Mutations in a minibinder against an SGNH hydrolase-type esterase domain

The target is an SGNH hydrolase-type esterase domain-containing protein from Poeciliinae, possibly a single domain of it: MQRELIVGDETVNGISHVCNPKKTRVVSFPGDTVSDLLSLTADQPNMETLVVHVGANDLAKQKSEILKKDFNILLDTMGKLKMKLFLSGPIPSPQWGDEKHSRLGMINKWLIKTCSASSVTFIDNLWIYWQRFHL

The starting design is a minibinder of 94 residues: NAEKYVAFLNETVDQLKEFGPSDDGKALARHALRRLVRRVREEGPELSEDVKAELLKTADKLKEVTGLSSSFVDAVKKFVEDPSPENAQKVLNQ

In silico complex, binder last:
């Protein structure tokens, strides 16, 4: 039985390529925002490890302060779960202009700091994105 | 375009087939159905009878694959037939 569950929006496929498919189950809910995934944490998944990959859809349509608020609520709710918890940061879309890239950079830096004060481990995907575009 | 809701649920069924009847599969299925309810309410589309029929059929497939409770699925079906705020809340309260 897989011991790891990765859930997220349509961008979760970019992460699944680096996962061990024998140990990890990946489930995609296209279009999901940070607030949309809150309801999943209410049902308390029973895997050993939960990875939540979300935020790209929010960056496309929300102001950074609303997004930070939604992430804080998600992190608080996740912190009540009794499992290993990871938040996987947003990956930029090739269609994004400078403003959305700047918002990503700011939220990514904020998430590093905010997650370090929580029980949720942050996975910084911006480094992976940098590798893909400079190789 | 309401056909995207059918596509969303069918994709969820395909992803959850390998979970079988399990608490995690049920949690993921409830999430998908709550997400559908919220999207339909927020976007306010007119659901054709053909789309309604497909959503009902796909909700039953999701129940079969995951073992989701009849009461939850029945609440979702009532919402699909009549997408009122009252029926939406009945799904979301479970």
């Amino acid at each position: 039985m897989q011991r790891e569950l990765i859930v997220g929006d349509e961008t979760v496929n970019g992460i699944s390529h680096v996962c061990n498919p024998k140990k990890t189950r990946v489930v995609s809910f296209p279009g999901d925002t940070v607030s949309d995934l809150l309801s999943l944490t209410a049902d308390q998944p029973n895997m050993e490890t939960l990875v939540v990959h979300v935020g790209a859809n929010d960056l496309a349509k929300q102001k950074s302060e609303i997004l930070k608020k939604d992430f804080n609520i998600l992190l608080d709710t996740m912190g009540k779960l009794k499992m290993k918890l990871f938040l996987s940061g947003p990956i930029p879309s090739p269609q994004w202009g400078d403003e959305k890239h700047s918002r990503l950079g700011m939220i990514n830096k904020w998430l590093i700091k905010t997650c370090s004060a929580s029980s949720v481990t942050f996975i910084d995907n911006l480094w992976i994105y940098w590798q893909r575009f400079h190789l | 375009n309401a056909e995207k809701y059918v596509a969303f649920l069918n994709e969820t069924v395909d992803q959850l087939k390998e979970f079988g009847p399990s608490d995690d599969g049920k949690a993921l299925a409830r999430h998908a159905l709550r997400r559908l309810v919220r999207r339909v309410r927020e976007e306010g589309p007119e659901l054709s009878e053909d789309v309604k029929a497909e959503l009902l059929k796909t909700a039953d497939k999701l129940k079969e694959v995951t073992g989701l409770s009849s009461s939850f699925v029945d609440a979702v079906k009532k919402f699909v037939e009549d997408p009122s705020p009252e029926n939406a809340q009945k799904v979301l309260n479970q």

The site on the target comprises strand residues Leu5, Val7 and Arg25 to Phe29, a loop from Pro30 to Thr33, helical residues Asp36, Leu37 and Ser39, and the stretch from Leu40 to Met47. It presents hydrophobic side chains alongside the acidic Asp32, Asp36 and Asp43, and the binder meets it with helices 1 and 2. Nothing here is measured in an assay; all structures and binding outcomes are computed. Each trial mutates the baseline, the best design up to that point, beginning with the starting design.

Trial 1. Phenylalanine 19 to proline is combined with alanine 32 to arginine. Binder Phe19, in helix 1, rests on target Arg25 and Val27, and Ala32, in helix 2, on target Phe29. The binder carrying both is predicted to fall far short of the baseline in binding. No reliable pose emerges. Proline may disrupt the helix and arginine may crowd Phe29, but their effects cannot be separated.

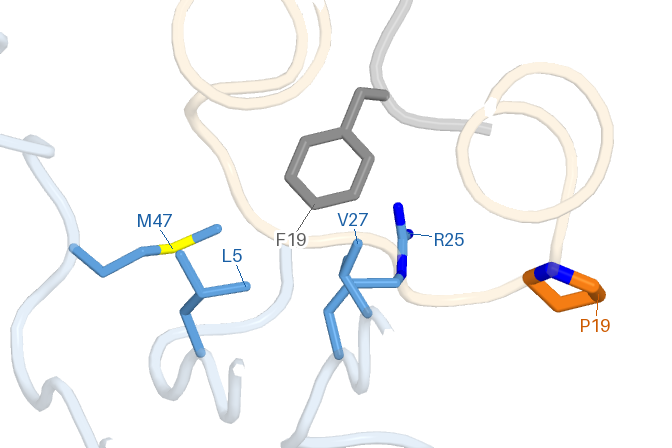
Phenylalanine 19 to proline, overlaid on the baseline pose, with the old side chain in gray, the new one in orange and target Leu5, Arg25, Val27 and Met47 in blue. Each close-up shows one of several predicted models, with close polar atoms joined by dashes; the description keeps to bonds found in a majority of the models.

Trial 2. The mutation is arginine 34 to lysine, at a helix 2 position that forms a salt bridge with target Asp43. This variant is expected to bind about as well as the baseline, which is retained. Lys34 loses the bridge and only grazes target Ser39, suggesting that this ion pair contributes little.

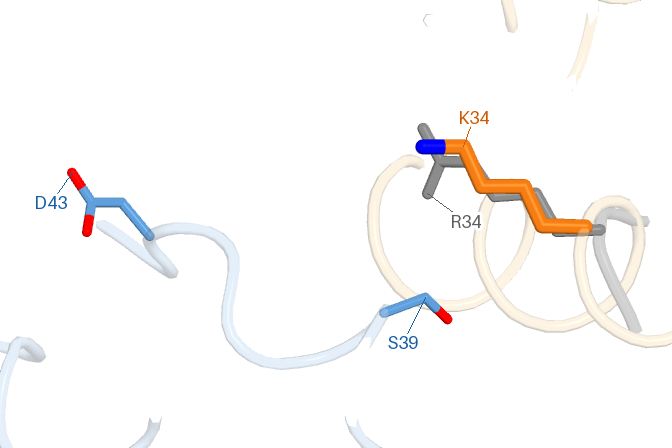
Arginine 34 to lysine, with target Ser39 and Asp43.

Trial 3. Alanine 32 to leucine enlarges the helix 2 side chain lying against target Phe29. Versus the baseline, predicted binding is far worse. Leu32 still touches Phe29, but the pose shifts: binder Phe8 leaves that ring, and Gln15 stops packing against target Val27 and Ser28. The space probably fits only a small residue, so added hydrophobic bulk displaces the binder.

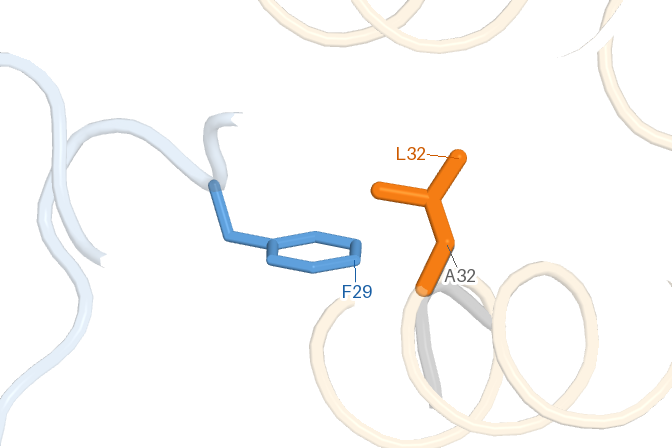
Alanine 32 to leucine, with target Phe29.

Trial 4. Glutamine 15 to serine alters a helix 1 residue that lies against target Val27 and Ser28 and hydrogen bonds to the Ser28 backbone. The binder carrying it is computed to underperform the baseline by a wide margin. Ser15 makes no lasting contact, and binder Leu16 and Leu28 both lose Val27. Serine can form hydrogen bonds but is probably too short to reach the strand.

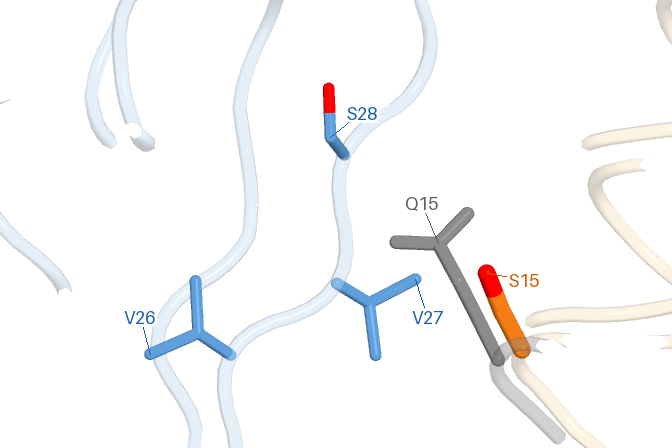
Glutamine 15 to serine, with target Val26, Val27 and Ser28.

Trial 5. Glutamine 15 to alanine accompanies arginine 30 to lysine. Binder Gln15 bonds to the target strand at Ser28, while Arg30, in helix 2, pairs with target Asp43. The variant is predicted to bind much more weakly than the baseline. Ala15 merely brushes Val27, Lys30 finds no stable partner, and binder Ala27 comes away from Asp43. Losing glutamine could be sufficient, given trial 4, though lysine may contribute.

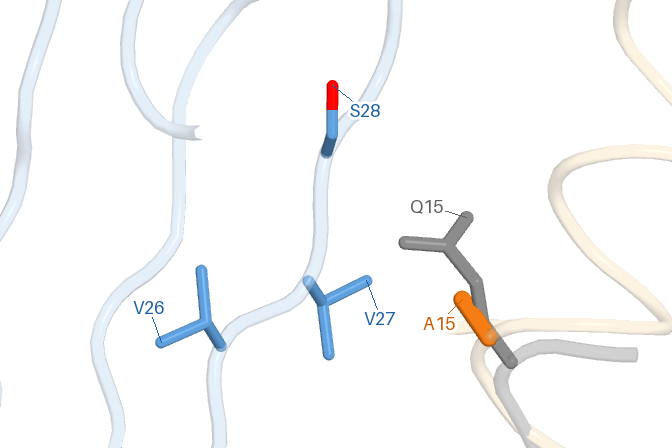
Glutamine 15 to alanine, with target Val26, Val27 and Ser28.

Trial 6. Phenylalanine 19 to histidine is paired with leucine 28 to valine. Binder Phe19 covers target Arg25 and Val27; Leu28, in helix 2, sits among target Leu5, Val27, Phe29 and Leu40. Against the baseline, modelled binding is far poorer. The binder cannot be placed with confidence. A more polar ring and a shorter aliphatic side chain could each weaken hydrophobic packing, and neither is isolated here.

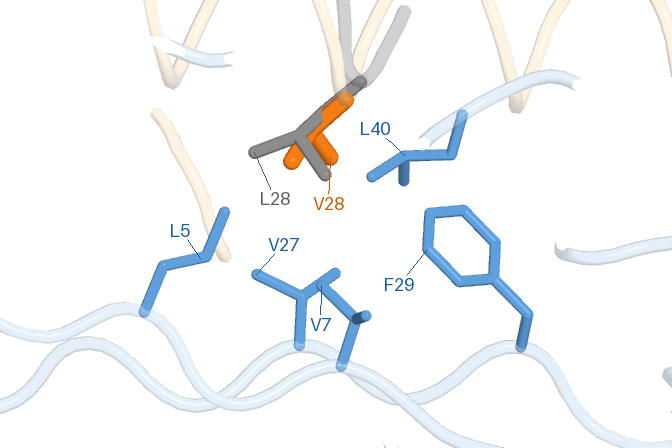
Leucine 28 to valine, with target Leu5, Val7, Val27, Phe29 and Leu40.

Trial 7. The mutations are leucine 28 to aspartate and arginine 35 to alanine, both in helix 2. Leu28 occupies the target's hydrophobic patch, and Arg35 forms salt bridges with target Asp32 and Asp36. The binder carrying this pair is expected to trail the baseline badly in binding. Its pose is uncertain. Burying a carboxylate among nonpolar residues is a plausible cause, although the lost salt bridges may also matter.

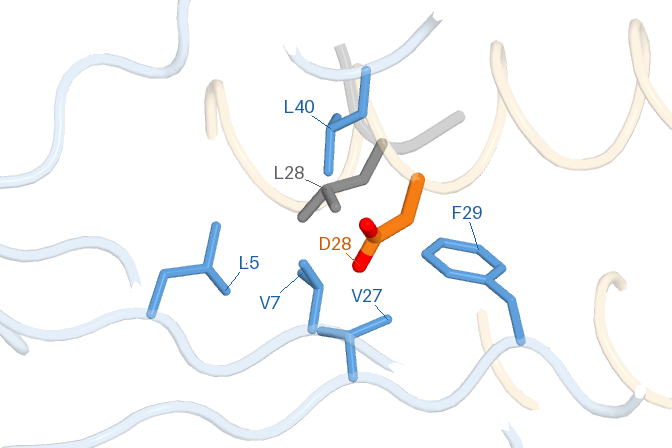
Leucine 28 to aspartate, overlaid on the baseline pose, with target Leu5, Val7, Val27, Phe29 and Leu40.

Trial 8. Leucine 28 to glutamine, made alone, replaces the binder side chain nestled against target Leu5, Val27, Phe29 and Leu40. The variant is predicted to bind far worse than the baseline. Again there is no dependable pose. Glutamine is uncharged and close to leucine in size, so the patch appears to require a nonpolar partner.

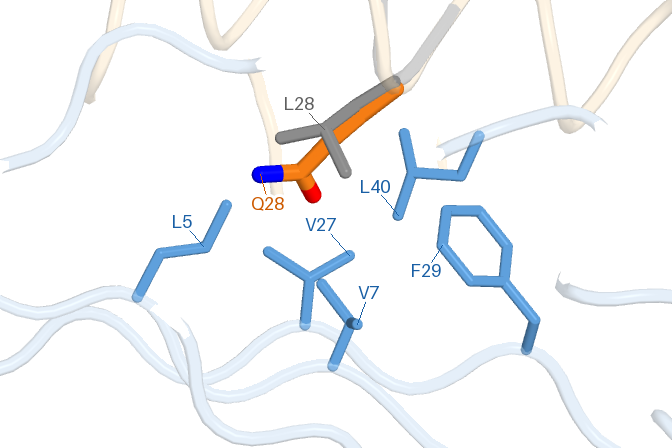
Leucine 28 to glutamine, overlaid on the baseline pose, with target Leu5, Val7, Val27, Phe29 and Leu40.

Trial 9. Arginine 35 to valine changes the helix 2 residue that packs against and pairs with target Asp32 and Asp36. Versus the baseline, predicted binding is better, and this variant becomes the new baseline. Val35 rests on Asp36, while binder Arg39, a helical turn away, now pairs with Asp32, touches Gly31 and hydrogen bonds to the Pro30 backbone. Binder Leu28 loses target Val27. The smaller residue may give Arg39 access to the loop, preserving a positive charge there.

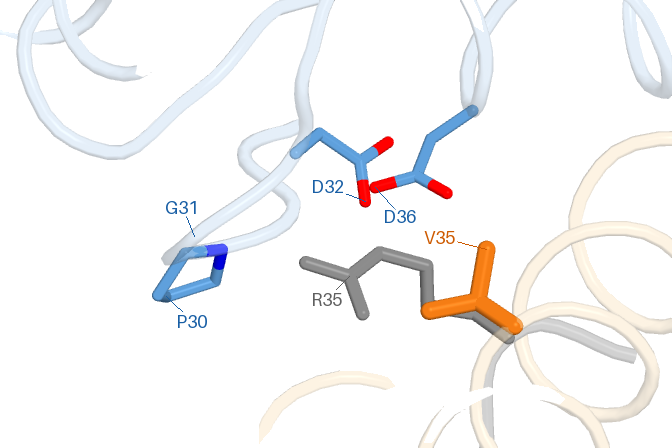
Arginine 35 to valine, with target Pro30, Gly31, Asp32 and Asp36.

Trial 10. Glutamate 18 to arginine reverses the charge of a helix 1 residue that only skims target Arg25. The binder carrying it is computed to underperform the baseline in binding, and the mutation is dropped. Arg18 touches Arg25 just as lightly, so the contacts do not explain the result. Repulsion between the like charges is one possibility.

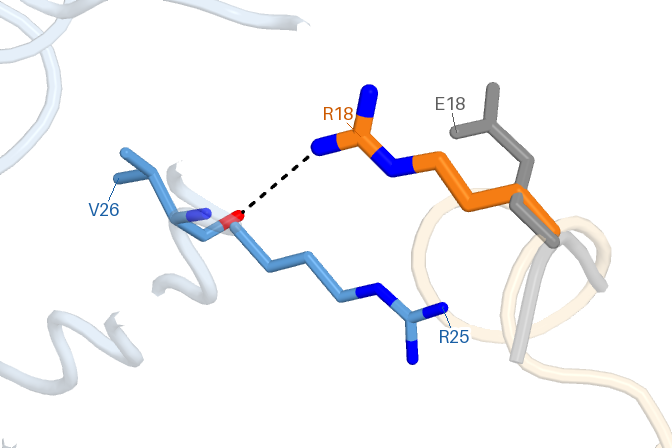
Glutamate 18 to arginine, with target Arg25 and Val26.

Trial 11. Aspartate 24 to proline is made with arginine 34 to glycine, both in helix 2. Binder Asp24 lies against target Pro45, Asn46 and Met47 and hydrogen bonds to the Asn46 backbone; Arg34 pairs with target Asp43. The variant is expected to bind much less well than the baseline. Pro24 just grazes Asn46 and Met47, and Gly34 has no consistent contact. Elsewhere, binder Leu16 loses Val27, Arg30 its bridge to Asp43, and Arg39 its packing on Gly31. The missing hydrogen bond, a helix loosened by glycine, or both could be responsible.

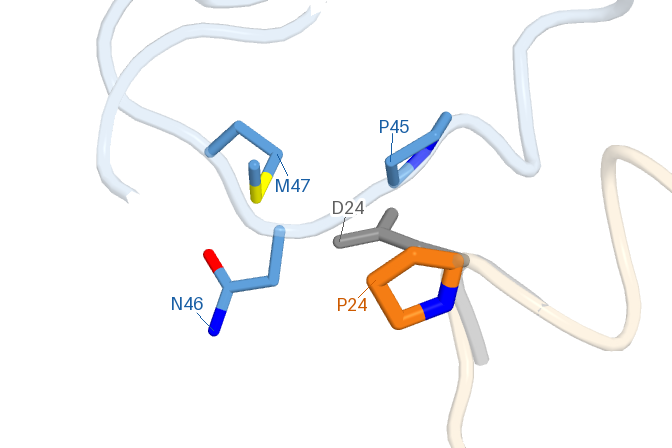
Aspartate 24 to proline, with target Pro45, Asn46 and Met47.

Trial 12. Glutamine 15 to alanine and phenylalanine 19 to leucine alter neighboring turns of helix 1. Binder Gln15 engages target Val27 and Ser28, and Phe19 engages Arg25 and Val27. Relative to the baseline, computed binding is far weaker. No trustworthy pose is found. Both replacements are smaller and probably loosen the hold on the strand, but because changing Gln15 alone is already costly, leucine cannot be judged separately.

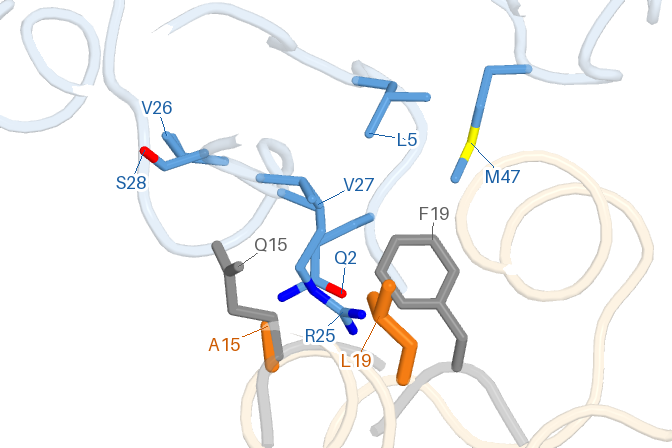
Phenylalanine 19 to leucine and glutamine 15 to alanine, overlaid on the baseline pose, with target residues including Arg25, Val27 and Ser28.

Trial 13. Arginine 34 to alanine is combined with valine 35 to arginine, which restores the starting residue there. Binder Arg34 pairs with target Asp43, and Val35 touches target Asp36. The binder carrying both is predicted to outperform the baseline in binding and replaces it. Ala34 only brushes Ser39, whereas Arg35 pairs with Asp32, rests on Asp36 and takes over the Pro30 backbone hydrogen bond from binder Arg39. Binder Asp24 loses Pro45, and Ala27 loses its packing on Asp43. The gain over valine belongs to the pair, although Ala34 is now the only difference from the starting design. Removing an arginine from this crowded, positive helix face may help the others settle.

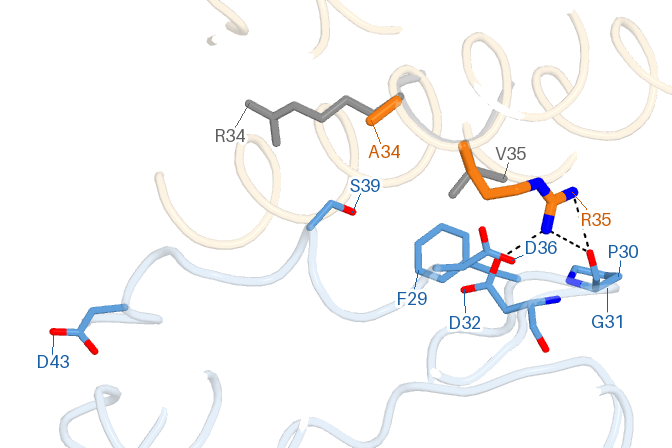
Valine 35 to arginine and arginine 34 to alanine, with target residues including Pro30, Asp32, Asp36, Ser39 and Asp43.

Trial 14. Arginine 38 to lysine changes a helix 2 residue that forms both a salt bridge and a backbone hydrogen bond with target Asp36. The variant is modelled as binding far worse than the baseline. Lys38 holds no steady contact, and its neighbors rearrange: Arg35 pairs with Asp36 and gives up the Pro30 bond, while Arg39 moves from Gly31 and Asp36 to Pro30 and Asp32. Charge alone seems insufficient, probably because arginine's longer reach and branched guanidinium group let it engage side chain and backbone together.

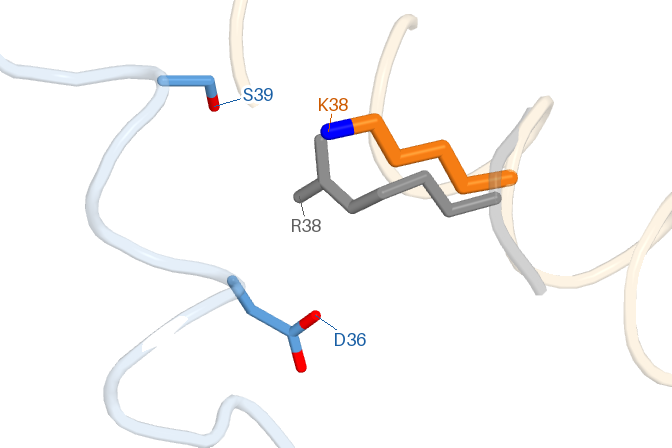
Arginine 38 to lysine, with target Asp36 and Ser39.

Trial 15. Glutamine 15 to valine puts a branched, nonpolar side chain where the binder contacts target Val27 and the Ser28 backbone. Versus the baseline, expected binding is much poorer. The pose is left undetermined. Like serine and alanine, valine lacks glutamine's length and amide, which suggests that hydrophobicity cannot replace the bond to the strand.

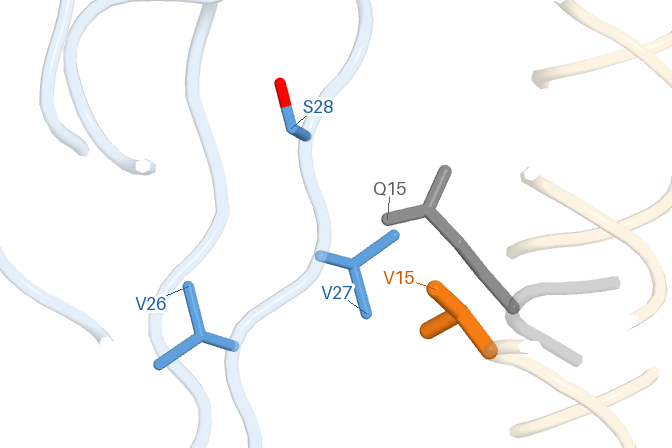
Glutamine 15 to valine, with target Val26, Val27 and Ser28.

Trial 16. Alanine 27 to glutamine lengthens a helix 2 residue in marginal contact with target Leu40 and Gln44. The binder carrying it is predicted to roughly match the baseline in binding, and it is not carried forward. Gln27 packs against Gln44, while binder Asp24 loses Met47. The position probably lies at the open rim, where a longer side chain fits but adds little.

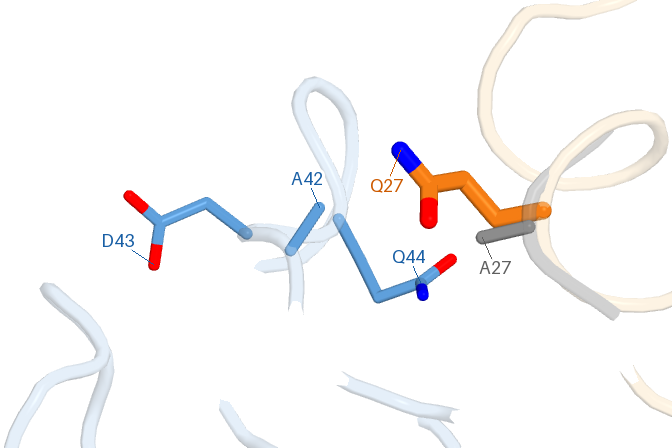
Alanine 27 to glutamine, with target Ala42, Asp43 and Gln44.

Trial 17. Arginine 35 to glutamate reverses the charge of the binder residue that engages target Asp32, Asp36 and the Pro30 backbone. The variant is computed to bind far worse than the baseline. No credible pose results. Since neutral valine is accepted here in trial 9, albeit beside Arg34, repulsion from the target aspartates is a likelier cause than the loss of arginine alone.

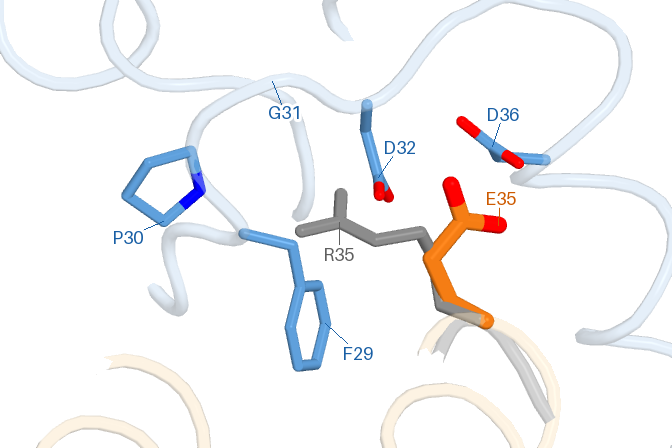
Arginine 35 to glutamate, overlaid on the baseline pose, with target Phe29, Pro30, Gly31, Asp32 and Asp36.

The best design overall comes from trial 13: NAEKYVAFLNETVDQLKEFGPSDDGKALARHALARLVRRVREEGPELSEDVKAELLKTADKLKEVTGLSSSFVDAVKKFVEDPSPENAQKVLNQ

It differs from the starting design only by arginine 34 to alanine, is predicted to bind better than that design, and has a confidently modelled interface.

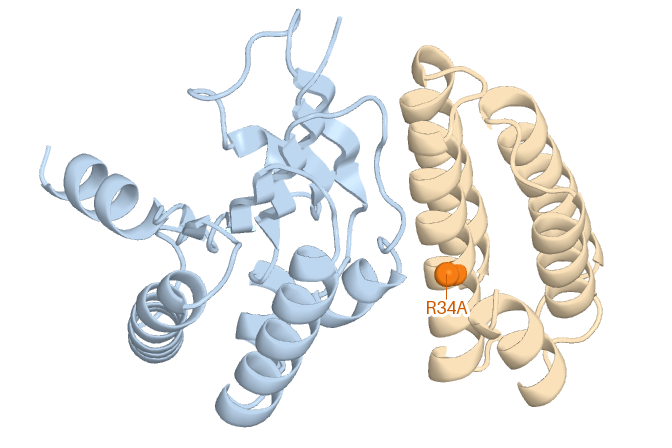
The final complex, with the target in pale blue, the binder in pale orange and the side chain that differs from the start as orange spheres.

Along the target's strands, the predictions favor a long amide at binder position 15 to reach the Ser28 backbone, a nonpolar leucine at 28 against Leu5 and Phe29, and a small residue at 32 beside Phe29. Binder Phe8, Leu16, Phe19 and His31 extend this packing, with His31 also hydrogen bonding to target Asp32 and Ser39, and binder Asp23 and Asp24 meet the loop from Gln44 to Met47. None of these supporting residues is mutated alone, so their individual importance is unresolved.

Around target Asp32 and Asp36, the predictions favor arginines at binder positions 35, 38 and 39, which combine salt bridges with backbone hydrogen bonds. Arg38 appears particularly sensitive, whereas position 35 can accept valine, with Arg39 engaging the loop instead. The bridge from position 34 to Asp43 appears dispensable, with alanine favored there, and position 27 tolerates glutamine. The predictions argue against shorter residues at 15, polar ones at 28, bulk at 32, negative charge at 35, lysine at 38 and, less strongly, arginine at 18.